# Side-chain changes in a minibinder against 1-phosphofructokinase

The target was 1-phosphofructokinase from Gammaproteobacteria.

Target sequence: MTDLNFSGFEVTPSDWERFVNDSLTWLGQFDMVCVSGSLPSGVSPEAFTDWMTRLRSQCPCIIFDSSRDALVAGLKASPWLVKPNRRELEIWAGRKLPELKDVIEAAHALREQGIAHVVISLGAEGALWVNASGEWIAKPPSVEVVSTVGAGDSMVGGPDLRPADA

Starting binder: MVALAKREGDKLRVKTFWFGSDGKPRSREYYIPISELEKPGSADDYYLYYVYDPENDISNSFLIDKEN

Folding the sequences together gives this model.
Amino acid sequence: MTDLNFSGFEVTPSDWERFVNDSLTWLGQFDMVCVSGSLPSGVSPEAFTDWMTRLRSQCPCIIFDSSRDALVAGLKASPWLVKPNRRELEIWAGRKLPELKDVIEAAHALREQGIAHVVISLGAEGALWVNASGEWIAKPPSVEVVSTVGAGDSMVGGPDLRPADA
Amino acid sequence: MVALAKREGDKLRVKTFWFGSDGKPRSREYYIPISELEKPGSADDYYLYYVYDPENDISNSFLIDKEN
């Protein structure tokens, strides 16, 4: 059977229920949780928040690394760590954050909602980590400005965009 | 997607749940040596580890207490 719509299949309520039940059932054998990606098509923000809250009640060490669509819903569940990028933080804050000091202020405000760790992706500048102990910047391995000027035919062939850790 | 993880000795046990392009729930379980993970970022009490999921082209993050 060839589908007429080629992307973004809506998740049915029964398939959402299976996903929720399976993740919660298996959670008892694990002690760390990372929720990532976007809000699944067909899933309401309220259903997403409810699921996250149920995960949180069983495993307090939830890391939430969401895209824009899921951010507000996931934050309502008070995840233990969140990893927004600057634009996502701006959307949450309702304003632009042009300087690092603005990002730091917004990250602390987000933390005051009950989130223990806020890690902000700063792209090439690394990541900002904010918690009860303060804030700092963890820099990724630098591409060190891999130059194409002297090579003419070369492509940008630097190392991987960044390591998984900051 | 959601990734569940547990440290079992020198390996991290990972079980992931996601929706396929057909909207159906999927899951997979695997182990990865912690020595193969990206160098951790750290806070006072924690290391941050990244686990790349090539099937979904996404990295999952886990925070491990330095005292564990």
């Amino acid at each position: 059977m060839t589908d007429l719509n080629f992307s973004g299949f809506e998740v049915t309520p029964s398939d959402w229920e299976r996903f929720v039940n399976d993740s919660l059932t298996w959670l008892g054998q694990f002690d760390m949780v990372c929720v990532s990606g976007s809000l699944p098509s067909g899933v309401s923000p309220e259903a997403f928040t409810d699921w996250m809250t149920r995960l949180r009640s069983q495993c307090p060490c939830i890391i939430f690394d969401s895209s824009r669509d899921a951010l507000v819903a996931g934050l309502k569940a008070s995840p233990w760590l969140v990893k927004p990028n600057r634009r996502e933080l701006e959307i949450w804050a309702g304003r632009k954050l042009p300087e690092l000091k603005d990002v730091i202020e917004a990250a602390h405000a987000l933390r005051e909602q009950g989130i223990a760790h806020v890690v902000i992706s700063l792209g090439a500048e690394g990541a900002l980590w904010v918690n009860a102990s303060g804030e700092w910047i963890a820099k990724p391995p630098s591409v060190e400005v891999v130059s194409t000027v002297g090579a003419g035919d070369s492509m940008v062939g630097g190392p991987d965009l960044r390591p998984a850790d900051a | 997607m959601v990734a569940l993880a547990k440290r079992e000795g020198d390996k991290l046990r990972v079980k992931t749940f996601w929706f396929g392009s057909d909207g159906k729930p999927r899951s997979r379980e695997y182990y990865i040596p912690i020595s193969e993970l990206e160098k951790p970022g750290s806070a006072d009490d924690y290391y941050l580890y990244y686990v790349y999921d090539p099937e979904n082209d996404i990295s999952n993050s886990f925070l491990i207490d330095k005292e564990n």

All structures and binding outcomes were predicted by computer rather than measured.

1. Giving the binder threonine in place of Ala3, aspartate in place of Glu38 and alanine in place of Tyr46 left predicted binding essentially unchanged. Thr3 kept the main-chain hydrogen bond to target Cys34, which needs no particular side chain. The binder shifted, Asp38 grazed target Pro141 and Val156, and Ala46 lost the tyrosine's contact with target Trp80.

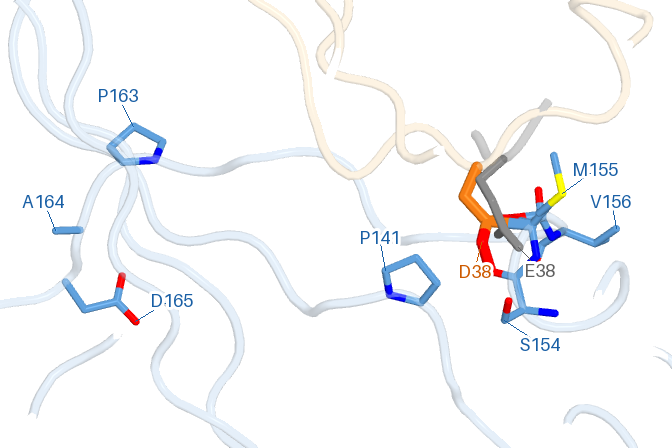
Aspartate in place of Glu38 near target Pro141 and Val156, with the old side chain gray, the new orange and target residues blue. Dashes in these pictures mark polar contacts in a single prediction; the text counts only contacts that most of the models share.

2. For aspartate in place of Glu38 and alanine in place of Tyr46, the computed verdict was neutral. Asp38 only brushed target Val156, and position 46 again lost target Trp80, suggesting that this aromatic contact contributed little.

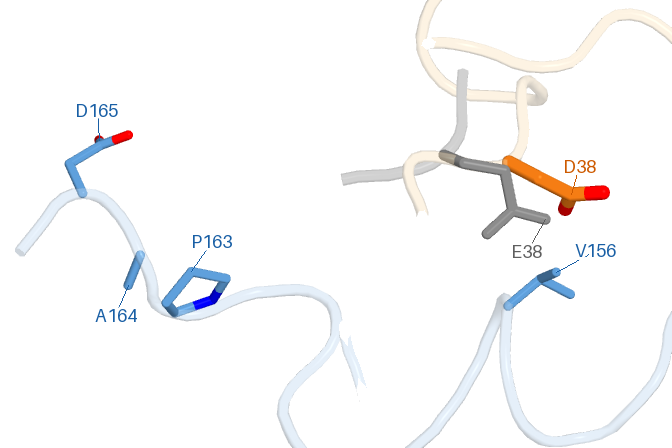
Aspartate in place of Glu38, with target Val156 and Pro163.

3. With aspartate in place of Glu38, leucine in place of Asp44 and glutamate in place of Tyr46, binding was expected to persist much as before. The binder adopted a different pose, without the hydrogen bond from position 44 to target Ser133 or the ring against target Trp80. The contacts did not explain this tolerance.

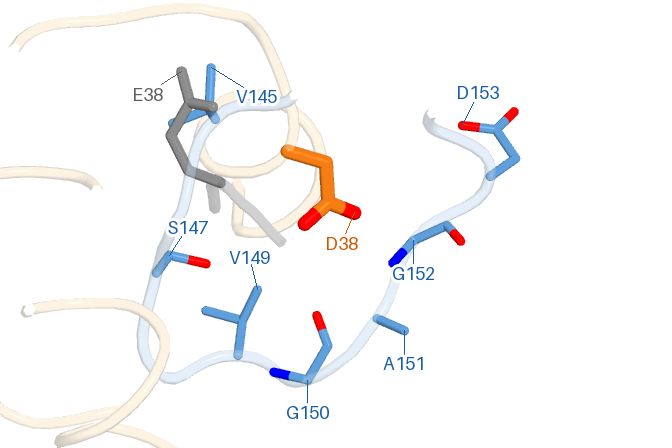
Aspartate in place of Glu38, with target Val145, Ser147 and Val149.

4. A variant with tyrosine in place of Asp22 and glycine in place of Asn60 was predicted to bind like the current lead, still the starting design. Tyr22 stayed peripheral, near target Phe9. Gly60 lost the hydrogen bond to target Ser36, but in the shifted pose binder Ser59 and Ser61 bonded to target Ser36 and Asp65 respectively, perhaps compensating.

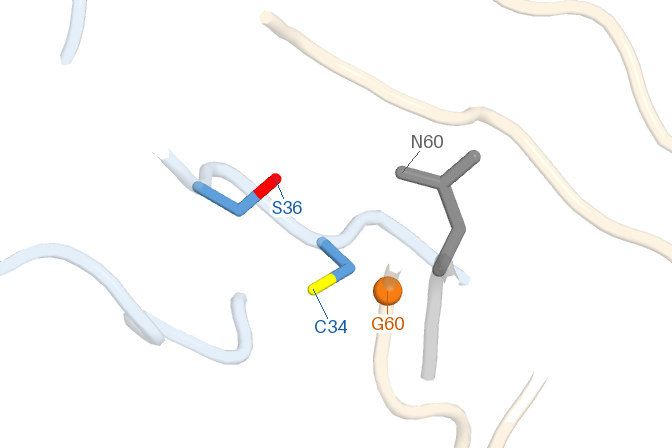
Glycine in place of Asn60, with target Cys34 and Ser36.

5. With isoleucine in place of Val2, phenylalanine in place of Leu4 and asparagine in place of Lys39, modelled affinity held steady. Both enlarged first-strand residues reached target Ser23, and Ile2 exchanged target Phe19 for Val33 and Leu55. Binder Arg13 lost its hydrogen bond to target Gln29. Extra hydrophobic bulk brought no evident net benefit.

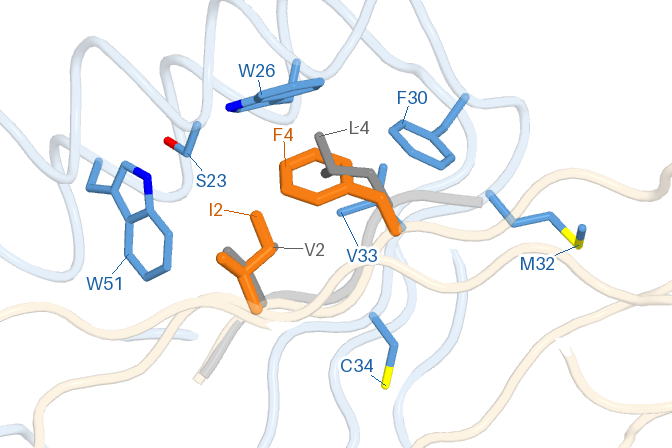
Isoleucine in place of Val2 and phenylalanine in place of Leu4, with target Trp26, Phe30 and Trp51.

6. Aspartate in place of Glu38, proline in place of Ala43 and valine in place of Asp44 made little difference to predicted binding. The binder moved, and positions 43 and 44 released target Trp129, Trp136 and Ser133, implying that their contacts were dispensable in this background.

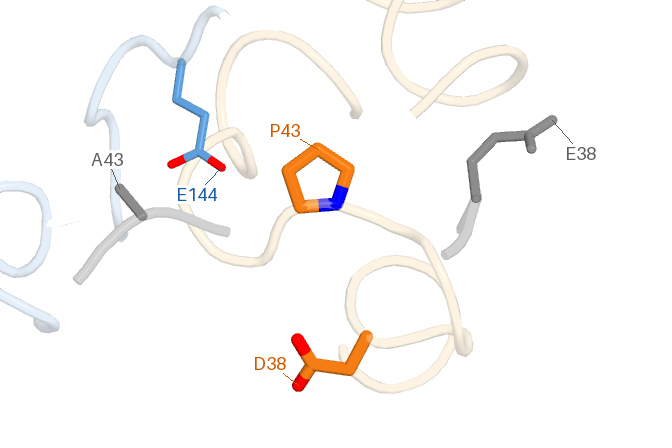
Proline in place of Ala43 and aspartate in place of Glu38, with target Glu144 and the old binder overlaid on the new pose.

7. Asparagine in place of both Met1 and Ala5 was assessed as a predicted loss. Both positions kept their main-chain bonds, but the pose shifted, separating binder Val2 from target Val35 and binder Asn60 from target Cys34 and Ser36. Asparagine is polar and a poor strand former, so it may have unsettled the pairing between the chains.

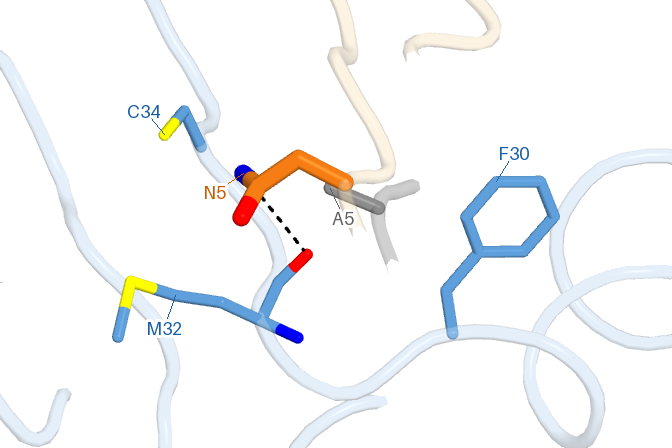
Asparagine in place of Ala5, with target Phe30, Met32 and Cys34.

8. When leucine in place of Met1, tyrosine in place of binder Phe19 and threonine in place of Ser21 were applied, binding was expected to weaken. All three kept their partners, so the contacts offered no clear cause. One possibility was that the tyrosine hydroxyl suited the nonpolar patch of target Val11, Trp16, Phe19 and Pro40 poorly.

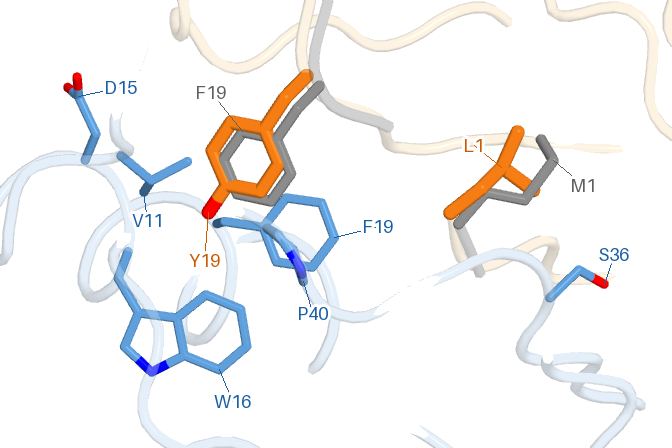
Tyrosine in place of binder Phe19 and leucine in place of Met1, with target Trp16, Phe19 and Ser36.

9. A binder with leucine in place of Lys15 and lysine in place of Pro25 was modelled to bind like the current lead. Leu15 lay against target Trp26 and Phe30, as the lysine had. Lys25 formed a salt bridge with target Asp22 and met target Phe19, but surrendered the proline's contacts with target Asp15 and Arg18, apparently an even trade.

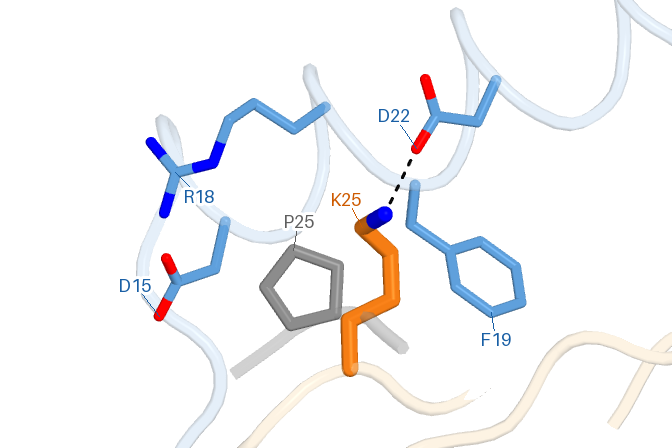
Lysine in place of Pro25, with target Asp15, Arg18, Phe19 and Asp22.

10. With valine in place of Gly41 and leucine in place of Asn60, predicted affinity rose, and this variant became the current lead. Where glycine had scarcely reached target Trp129, Val41 rested against it and target Ala138. Leu60 kept contact with target Cys34 while giving up the hydrogen bond to target Ser36. Better burial of nonpolar surface was a plausible cause, although neither change was tested alone.

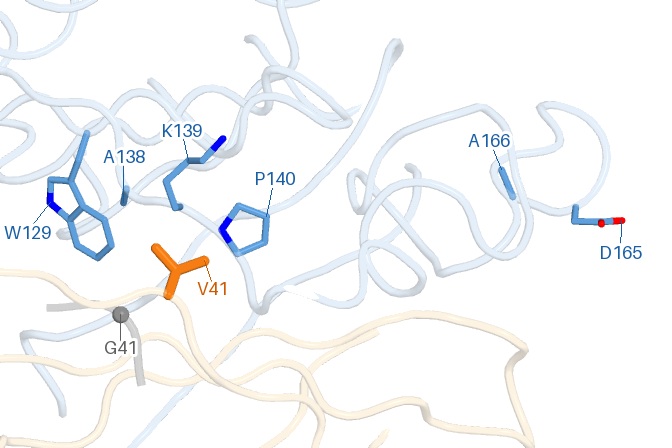
Valine in place of Gly41, with target Trp129 and Ala138.

11. Histidine in place of Val41 and leucine in place of Ser61 weakened predicted binding. The more polar His41 kept target Ala138 but lost Trp129, while the bulkier Leu61 kept target Ile63 but lost Lys83. Either change could have been responsible.

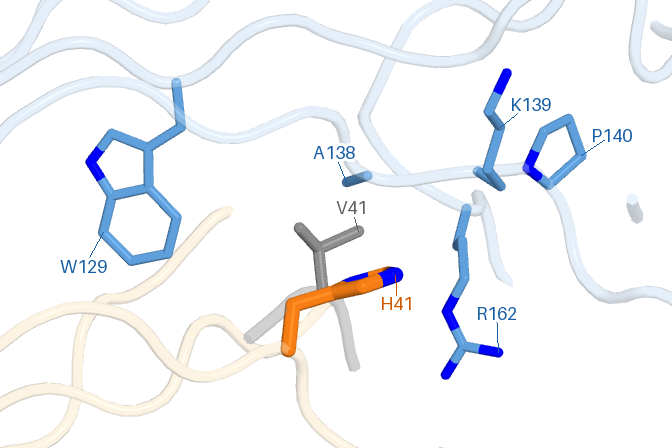
Histidine in place of Val41, with target Trp129 and Ala138.

12. For alanine in place of Val2 and glycine in place of Ala5, the computed verdict was neutral. Ala2 still touched target Trp51, though no longer Val35. Gly5 lost side-chain contact with target Met32 but retained the main-chain bonds to target Asp31 and Met32, suggesting that strand pairing mattered more here than bulk.

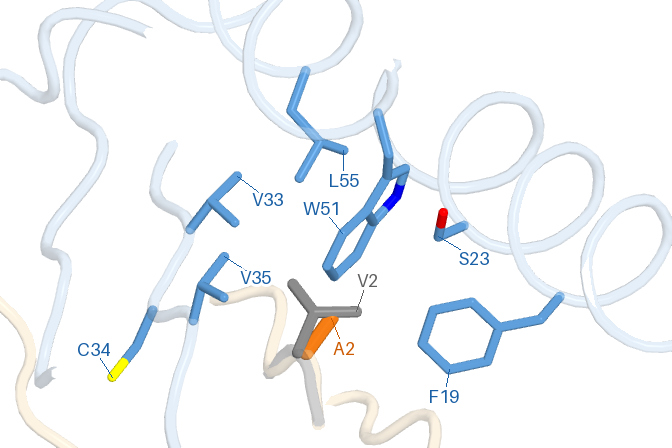
Alanine in place of Val2, with target Val35 and Trp51.

13. With glutamine in place of Met1, valine in place of Ala3 and histidine in place of Lys24, binding was expected to weaken greatly. The original residues had supplied main-chain bonds to target Ser36 and Cys34 and a salt bridge to target Asp15. The variant could not be placed reliably on the target, so crowding of the paired strands or loss of the lysine's charge remained conjectures.

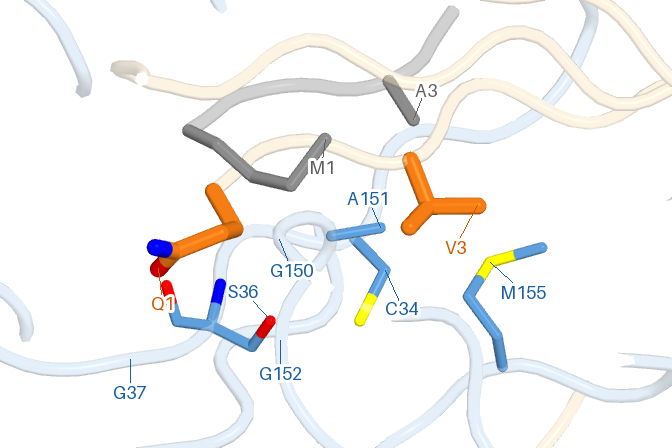
Glutamine in place of Met1 and valine in place of Ala3, with target Cys34 and Ser36.

14. A variant with tyrosine in place of Phe17, arginine in place of Asp57 and leucine in place of Ser61 was predicted to bind more loosely. Tyr17 gained a hydrogen bond to target Asp22 but lost Ser23, and Arg57 stayed off the interface. Leu61 kept its partners, yet binder Ile58 and Leu60 lost target Ser36 and Cys34. Leu61, shared with variant 11, may have disturbed its own strand.

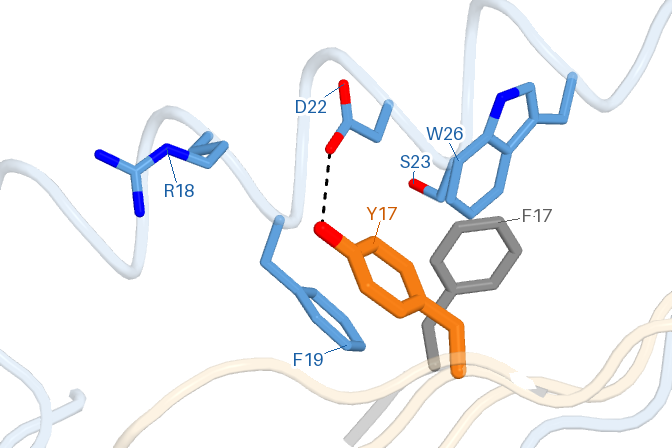
Tyrosine in place of Phe17, with target Asp22, Ser23 and Trp26.

15. With alanine in place of Val2, glycine in place of Ala5 and valine in place of Leu63, modelled affinity rose, and all three changes passed into the current lead. The first two had been neutral in variant 12, which pointed to Val63, at least in this background. The leucine had contacted target Trp80, Leu81 and Trp129, whereas valine met target Ile63 and Trp80. Its shorter, β-branched side chain favors strands and may have fitted this hydrophobic surface better.

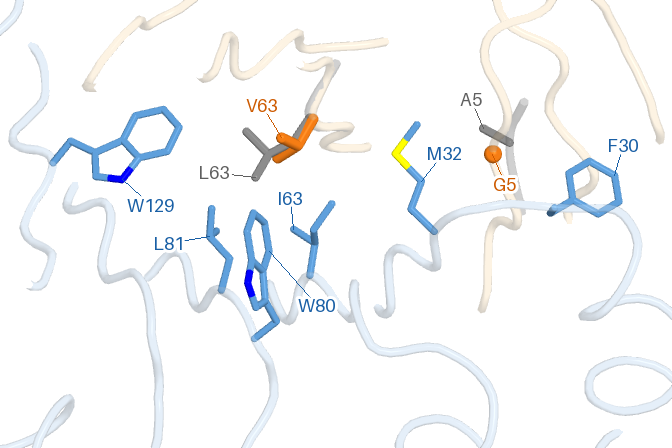
Valine in place of Leu63 and glycine in place of Ala5, with target Met32, Ile63 and Trp80.

16. Histidine in place of Val41, isoleucine in place of Ala43 and proline in place of Asp44 left predicted binding about the same. His41 exchanged target Trp129 for Ala138, and Pro44 lost the hydrogen bond to target Ser133. Ile43 still covered target Trp129 and Trp136 and may have compensated. Alternatively, histidine was harmless, which would implicate Leu61 in variant 11.

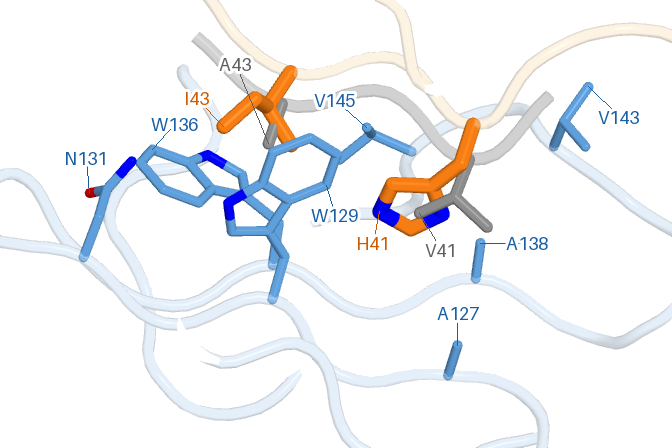
Histidine in place of Val41 and isoleucine in place of Ala43, with target Trp129, Trp136 and Ala138.

17. Tryptophan in place of Asp44, serine in place of Ile58 and lysine in place of Val63 produced a large predicted loss. Ser58 and Lys63 made no lasting target contact, and Trp44 left target Ser133 and Trp136 for Lys83. As the pose shifted, binder Val41 and Ala43 both lost target Trp129. A charge facing hydrophobic surface was a plausible contributor, but the changes were not separated.

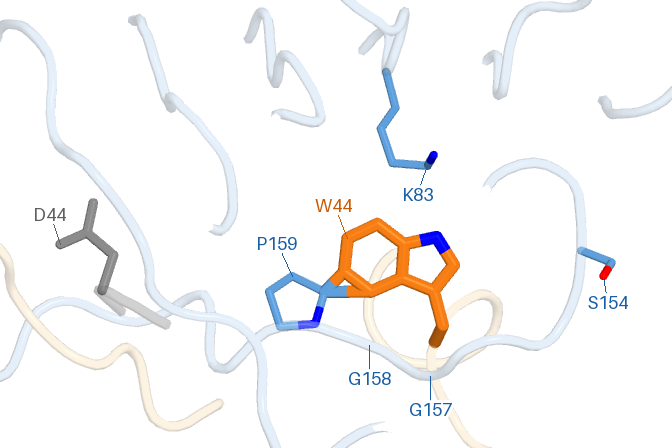
Tryptophan in place of Asp44, with target Lys83 and the old binder overlaid on the new pose.

Variant 15 was the best overall, with a confidently modelled interface and far better predicted binding than the start. It carried Ala2, Gly5, Val41, Leu60 and Val63.

Final binder: MAALGKREGDKLRVKTFWFGSDGKPRSREYYIPISELEKPVSADDYYLYYVYDPENDISLSFVIDKEN

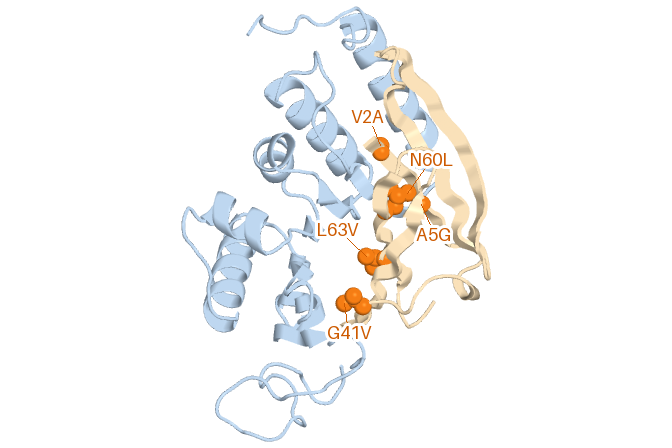
The final complex, with the target pale blue, the binder pale orange and side chains differing from the start as orange spheres.

The predictions favored a binder whose positions 1, 3 and 5 paired through the main chain with the target strand from Asp31 to Ser36, with small residues sufficing at binder positions 2 and 5. Nonpolar side chains flanked this pairing. On one side, binder Leu4, Phe17 and Phe19 covered the target's aromatic Trp16, Phe19, Trp26 and Phe30, beside a salt bridge from binder Lys24 to target Asp15. On the other, binder Leu60 and Phe62 met target Cys34, binder Val63 met target Ile63 and Trp80, and binder Val41, Ala43 and Leu48 gathered around target Trp129.

The clearest predicted preferences were for compact valine at binder position 63 and for Val41 together with Leu60. The combinations to avoid included polar amides at binder positions 1 and 5, tyrosine at 17 or 19, leucine at 61, valine at 3 with histidine at 24, and polar or charged residues at 58 and 63 with tryptophan at 44, although none of these changes was tested alone.